Mutational analysis of a minibinder against a Knr4/Smi1-like domain

The starting design is a 91-residue helical minibinder that lies against its target, a Knr4/Smi1-like domain-containing protein from Pseudomonadota, through its first and fourth helices. All structures and binding effects described here are computed, and none has been measured.

Target sequence: MEAAEAELGRTLPKSFVAWLLLNNGRSLGALVVFPVFDARNPRKTWDSIVRHVNEDWRAWRDTLAEAPVDLSGLLPFAEFGTGDYYCFDYRRLGVTGEPVVVRWSHETGETVHVAEDFAAFLAIRDRVAG

Starting binder sequence: GRWSPDEEEDRESPRLVLELFIDRLETSRYPIDPRIIADLRAALRAFVEGDDDLARAYVRQAARSLEGAPKDERFHLFVKLRQRRFIRYLQ

The two are predicted to dock like this:
């Protein structure tokens, strides 16, 4: 966790870290939650948060560089199979002090509010996955 | 089964993502060569059967065919990133 946070330049939400400690690299069907890379299990953790920030997310930021959308406060942590990202929005903290969860559209560059924090997001995911 | 529950879970996500990708291309507003869809369905079939090398070959074939097709910059990037990610999964 600490190495990934150092490369990202920000701390990960505590509820997300707690979930990753037990579920790092776990597949949730079409919802892909990005792991923290772990050399002991590269097959499950290669598609890490850091890799997305440095590769796919960077490509989106570069493609949309002239758009008025400010992506600087967003950290992508998951994507649904349609190409949109779920992000922590560090510009808005919920009642627990953790960043809220938003969904970023690759088609418009805009976000919509999803949940108060990661724990609430995951609870919504479980309910609709059934 | 041959795989543990963890290994079966690991393969479910890439399969579903590939299925959703095919669906997205089939409903695309941009004309997509039907042979690209056929290649991706062949990749899906190969992946389900456990032939990852063949699945990768079909995705690469489809990816080469798509390089000249998209006219929307965001759609082109979406397609490129989706295919690259699936190929990397199969490495």
């Amino acid at each position: 966790m600490e190495a990934a946070e150092a490369e990202l330049g920000r701390t990960l939400p505590k509820s997300f870290v707690a979930w990753l400690l037990l579920n790092n690299g776990r597949s949730l069907g079409a919802l892909v939650v990005f792991p923290v890379f772990d050399a002991r299990n590269p097959r499950k953790t290669w598609d890490s948060i850091v890799r997305h920030v440095n590769e796919d997310w960077r490509a989106w930021r570069d493609t949309l560089a002239e758009a008025p959308v400010d992506l600087s406060g967003l950290l992508p942590f998951a994507e649904f199979g349609t190409g949109d990202y779920y992000c922590f929005d560090y510009r808005r903290l919920g009642v627990t002090g953790e960043p809220v969860v938003v969904r970023w559209s690759h088609e418009t560059g805009e976000t919509v509010h999803v949940a108060e924090d990661f724990a609430a997001f995951l609870a919504i995911r479980d309910r609709v996955a059934g | 089964g041959r795989w543990s529950p963890d290994e079966e879970e690991d393969r479910e996500s890439p399969r579903l993502v590939l299925e959703l990708f095919i669906d997205r291309l089939e409903t695309s507003r941009y004309p997509i060569d039907p042979r690209i869809i056929a290649d991706l369905r062949a990749a899906l079939r190969a992946f389900v059967e456990g032939d990852d090398d063949l699945a990768r070959a079909y995705v690469r074939q489809a990816a080469r065919s798509l390089e000249g097709a998209p006219k929307d910059e965001r759609f082109h990037l979406f397609v490129k990133l989706r295919q690259r990610r699936f190929i990397r999964y199969l490495q």

Helix 1 runs along the target loop spanning R26 to A30. Helix 4 sets L77, F78 and L81 against target W60, then extends arginines toward target D47, D56 and E79. Each mutant is compared with the parent sequence, the best design up to that point.

The first mutant, S13N+V17N, alters helix 1, where S13 hydrogen-bonds to the backbone of target G29 and V17 only grazes target A30, V32 and G81. The predicted grip on the target tightens, and this becomes the parent sequence. N13 bonds to the backbone of target G29 and A30, and N17 to that of A30 and G81. Amide side chains plausibly suit this exposed backbone, although their separate contributions are unknown.

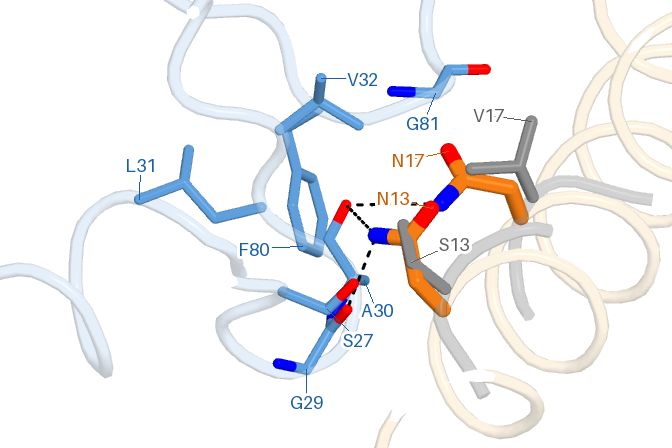
S13N+V17N near target G29, A30 and G81, with old side chains in gray, new ones in orange and target residues in blue. Throughout, dashed lines are the polar contacts of just the one model drawn; the discussion ignores those that don't recur across predictions.

In R74F+R82I, helix 4 gives up R74, which lies against target W60, L64 and E107 and bonds to the E107 backbone, and R82, which pairs with target E79. The variant is predicted to perform far worse than the parent sequence. No reliable binding arrangement emerges, perhaps because neither hydrophobic replacement can supply the lost polar interactions.

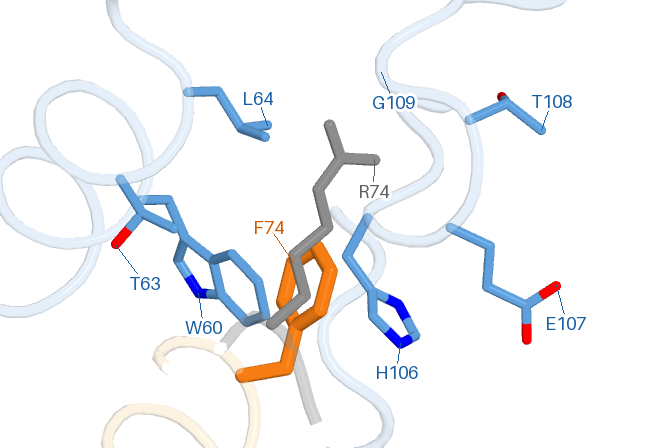
R74F beside target W60, L64 and E107.

G1S+R24Y changes a terminal residue without lasting target contact and an arginine salt-bridged to target E107. The pair boosts predicted affinity and is carried forward. S1 remains unengaged, while Y24 both rests on and hydrogen-bonds to target H106 and E107. The tyrosine, combining a ring with a hydroxyl, is the likelier source of the gain.

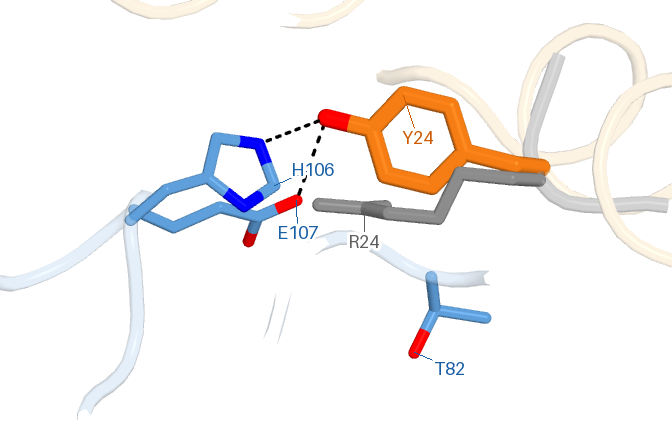
R24Y with target T82, H106 and E107.

R82S+R88I removes the arginine that meets target E79 and G81 and another that leans on target W46. Introduced into the binder, these mutations compromise computed affinity. I88 still touches W46, but S82 has no stable partner, and binder R85 loses its salt bridge to target D47. A weakened charge network is a reasonable explanation.

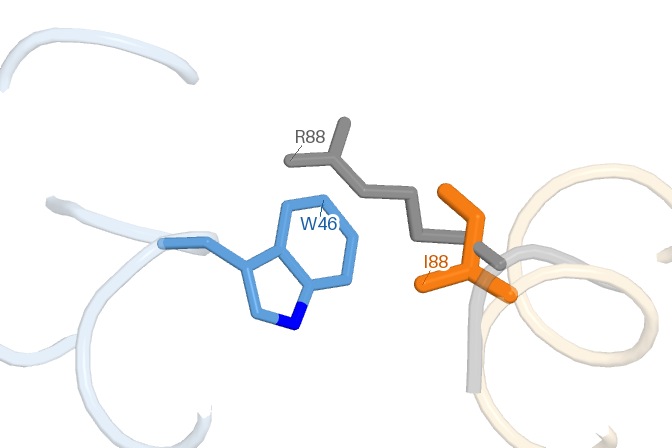
R88I next to target W46.

L77H+R88Y replaces the leucine seated on target A59 and W60, along with the arginine on W46. Predicted affinity drops sharply, and the complex cannot be modelled with confidence. A polar ring may fit the leucine's site poorly, but Y88 could also be responsible.

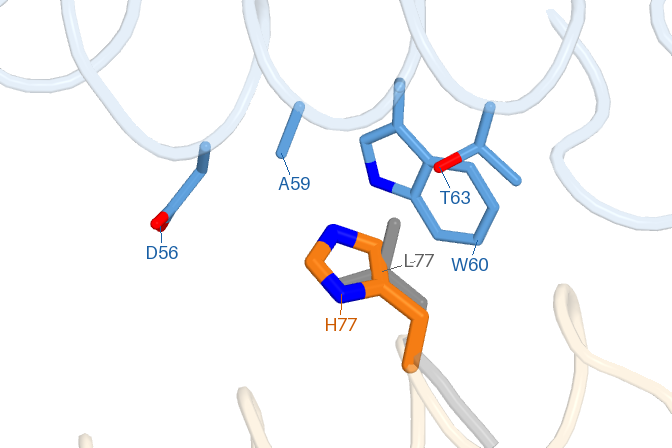
L77H among target D56, A59, W60 and T63.

In L20K+E73M, the original leucine contacts target F80 and the glutamate brushes target T63. Modelled affinity is greatly diminished relative to the parent sequence. K20 reaches target F80 and G81 and M73 settles on T63, but binder N13 loses its bonds to target G29 and A30. A charge beside F80 may unsettle helix 1.

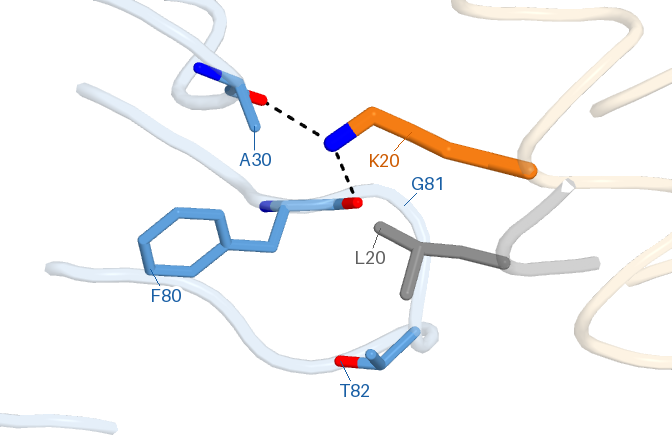
L20K near target F80 and G81.

The binder is next altered by P14F, at a helix 1 position with no persistent target contact. Its predicted grip strengthens, giving a new parent sequence. F14 also stays clear of the target, but binder E9 gains packing against target R26 and S27, and D10 bonds to S27. Proline lacks the backbone NH needed for helical hydrogen bonding, so its removal may help indirectly.

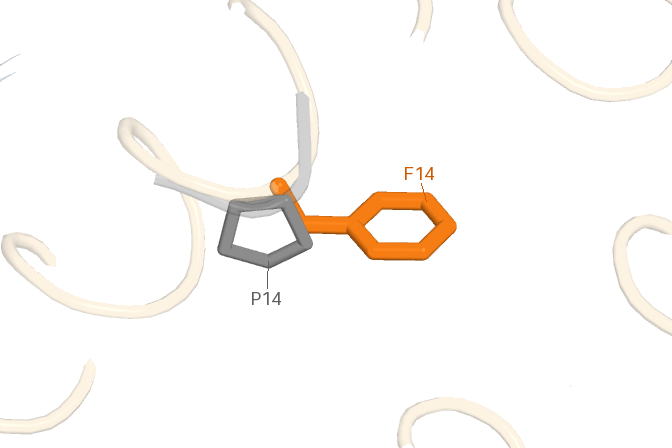
P14F, with no target residue close enough to be drawn.

N17D+F78K changes the asparagine bonded to the target A30 backbone and the phenylalanine nestled among target W60, T82, G83 and H106. In the prediction, this variant falls far short of the parent sequence. D17 loses the bond, as expected of a side chain unable to donate one. K78 keeps its neighbours and bonds to the T82 backbone, but probably pays for partly burying a charge.

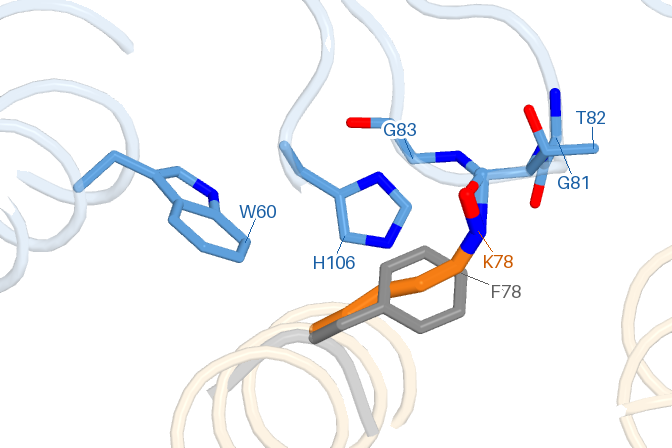
F78K among target W60, T82, G83 and H106.

L77Y changes only the leucine on target A59 and W60. The mutation severely compromises predicted affinity. Y77 touches the same residues, while binder E9 and D10 lose contacts with the target's R26–S27 loop. Together with the histidine mutant, this suggests that the site prefers a compact aliphatic side chain to a ring.

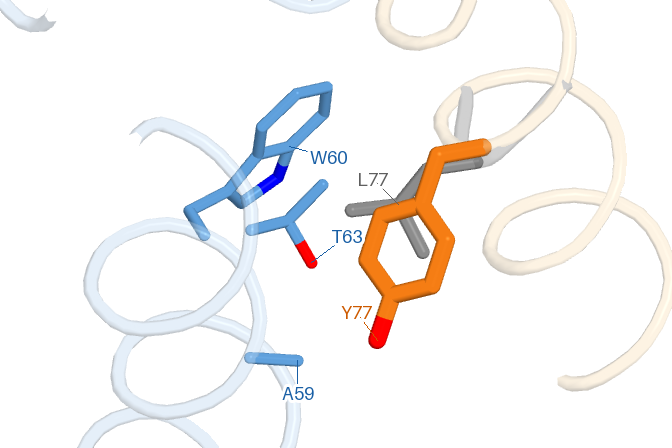
L77Y against target A59, W60 and T63.

E9S+L20W replaces a glutamate that pairs with target R26 and bonds to the S27 backbone, plus the leucine on target F80. The resulting affinity is predicted to be lower. S9 loses the salt bridge, W20 spreads onto target G81, and binder Y24 parts from target H106. Either the missing charge or the added bulk could account for this.

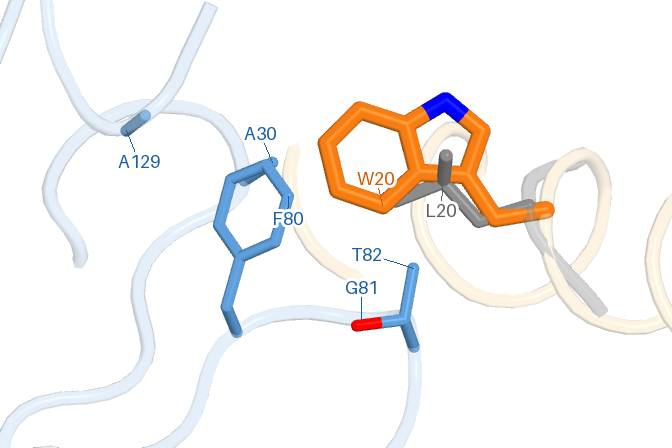
L20W near target F80, G81 and T82.

In D6Y+L16I, the starting residues are an aspartate paired with target K44 and a leucine covering target G29 and A30. Computed affinity goes down. Y6 lies against target R26 and K44 without a salt bridge, and I16 retains only A30, so both charge pairing and fit may suffer.

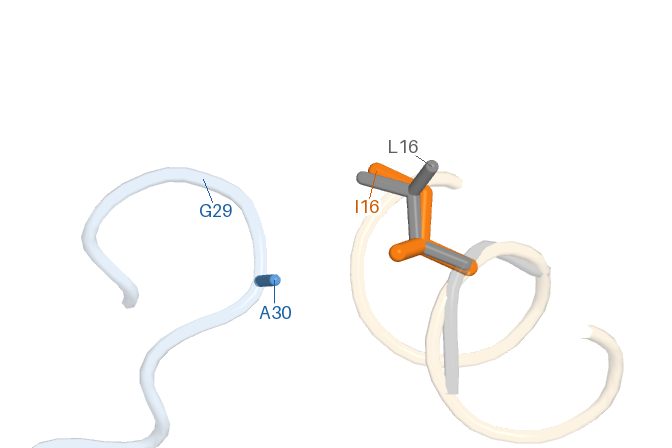
L16I beside target G29 and A30.

E73N replaces the glutamate that skims target T63. Predicted affinity is essentially retained, and the parent sequence stays unchanged. N73 makes no sustained contact, suggesting that this peripheral position contributes little.

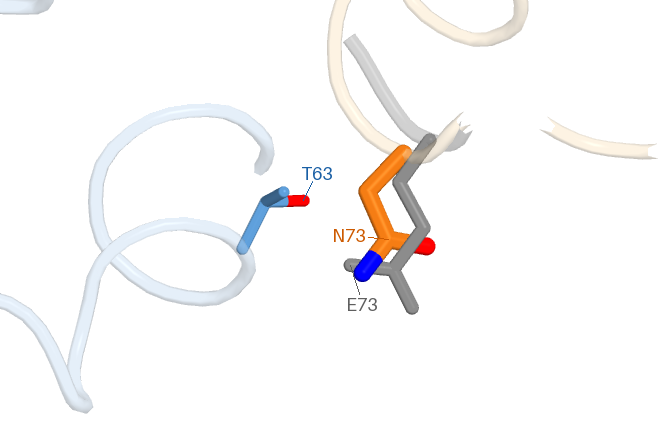
E73N near target T63.

L16V+F78Q alters the leucine over target G29 and A30 and the phenylalanine between target W60 and H106. The modelled grip loosens. V16, like isoleucine, misses G29, hinting that β-branched residues lack the necessary reach. Q78 bonds to the target T82 backbone but leaves G83, and may be too polar for this pocket.

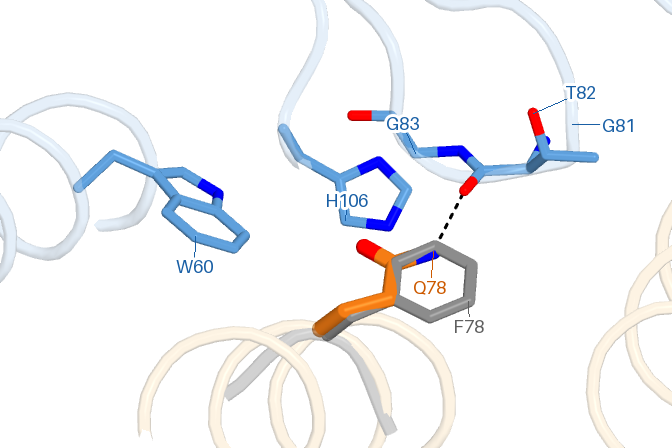
F78Q among target W60, T82 and H106.

L20E+V59L changes the leucine on target F80 and a helix 3 valine with no regular target contact. The variant is expected to perform much worse than the parent sequence. E20 touches target G81 but abandons F80, and L59 stays off the interface. Charge at position 20 again looks unfavorable, though an internal effect of L59 cannot be excluded.

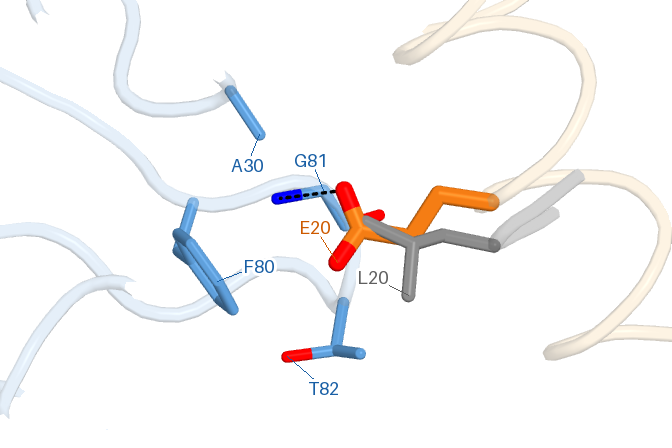
L20E near target F80 and G81.

E73R+L81R replaces the glutamate at the edge of target T63 and the leucine resting on target D56 and W60. These mutations reduce predicted affinity. R73 bonds to T63, and R81 forms salt bridges with target D47, D56 and E79, but leaves W60 and approaches positively charged target R51. The new charge pairs apparently fail to repay the lost hydrophobic packing.

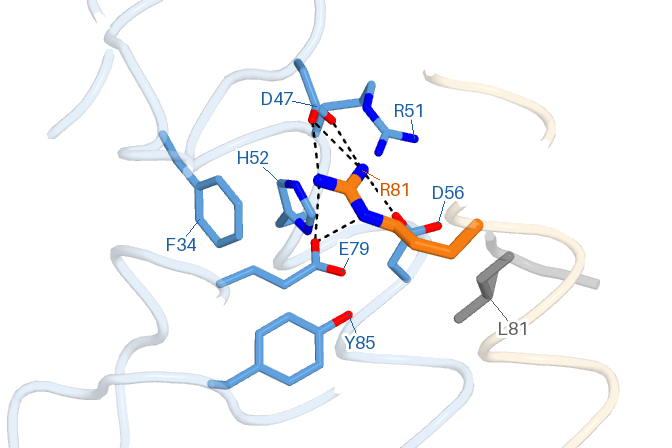
L81R among target D47, R51, H52, D56 and E79.

N17M+L20R again alters the asparagine bonded to target A30 and the leucine on target F80. The computed affinity is much weaker. M17 makes only glancing contact with target V32 and E79, while R20 takes up a bond to the A30 backbone and still touches F80. That bond seemingly cannot offset losing the amide and introducing a charge.

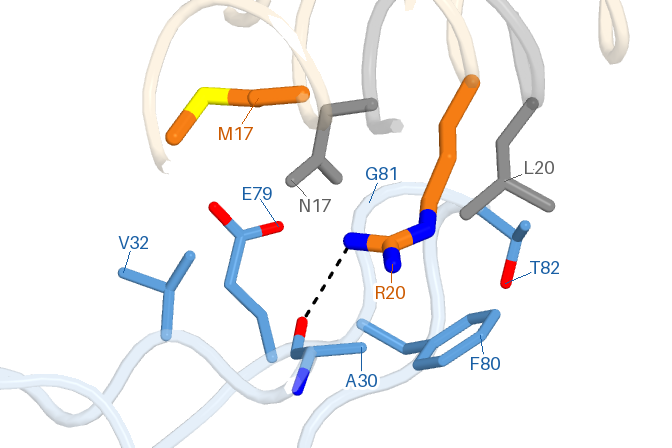
N17M+L20R near target A30, V32, E79 and F80.

F78M+R82K changes the phenylalanine amid target W60, T82, G83 and H106 and the arginine paired with target E79. Predicted affinity goes up, and the mutant becomes the parent sequence. M78 keeps W60, G83 and H106, while K82 preserves the salt bridge and adds packing on target E79 and G81. Both retain the character of their sites and may simply fit better, though neither is tested alone.

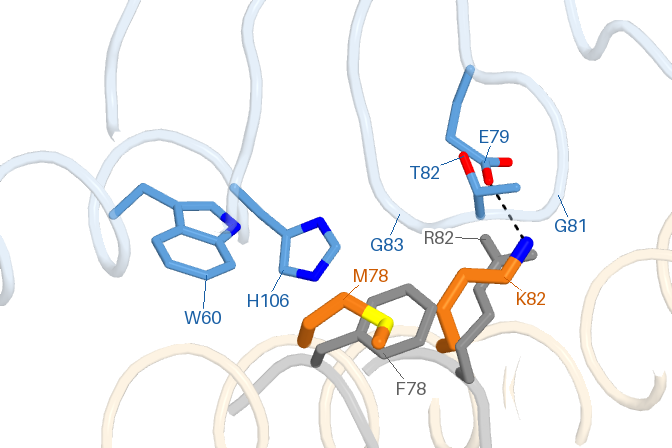
F78M+R82K with target W60, E79, G81, G83 and H106.

The best design overall thus carries G1S+S13N+P14F+V17N+R24Y+F78M+R82K. It has a confidently modelled interface and is predicted to bind far better than the starting design.

Final binder sequence: SRWSPDEEEDRENFRLNLELFIDYLETSRYPIDPRIIADLRAALRAFVEGDDDLARAYVRQAARSLEGAPKDERFHLMVKLKQRRFIRYLQ

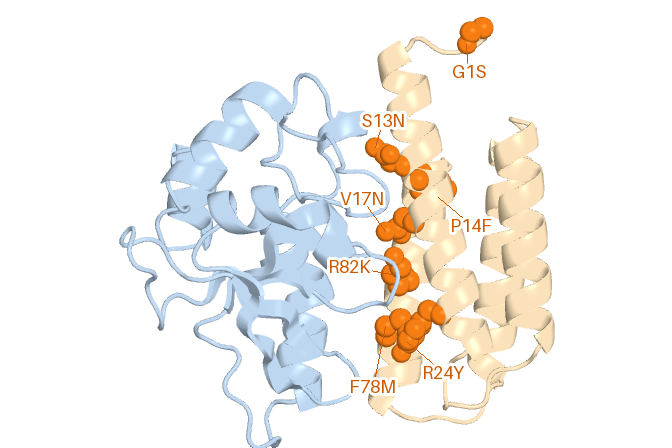
The final complex, with the target in pale blue, the binder in pale orange and side chains that differ from the start as orange spheres.

The predictions favor a nonpolar core around target W60, formed by leucines at binder positions 77 and 81 and methionine or phenylalanine at 78. Around it, they favor keeping R74 near the target E107 backbone and positive residues at 82 and 85 facing target E79 and D47. On helix 1, they favor asparagines at 13 and 17 for the target's loop backbone, leucines at 16 and 20 for target G29, A30 and F80, tyrosine at 24 for target H106 and E107, and replacement of the proline at 14. Position 73 appears less demanding.

Mutants with a ring at 77, a charge at 20, 78 or 81, or β-branching at 16 all fare worse in the predictions, although only L77Y isolates its effect. Extra hydrogen bonds and salt bridges do not appear to rescue designs that give up this well-fitted hydrophobic packing.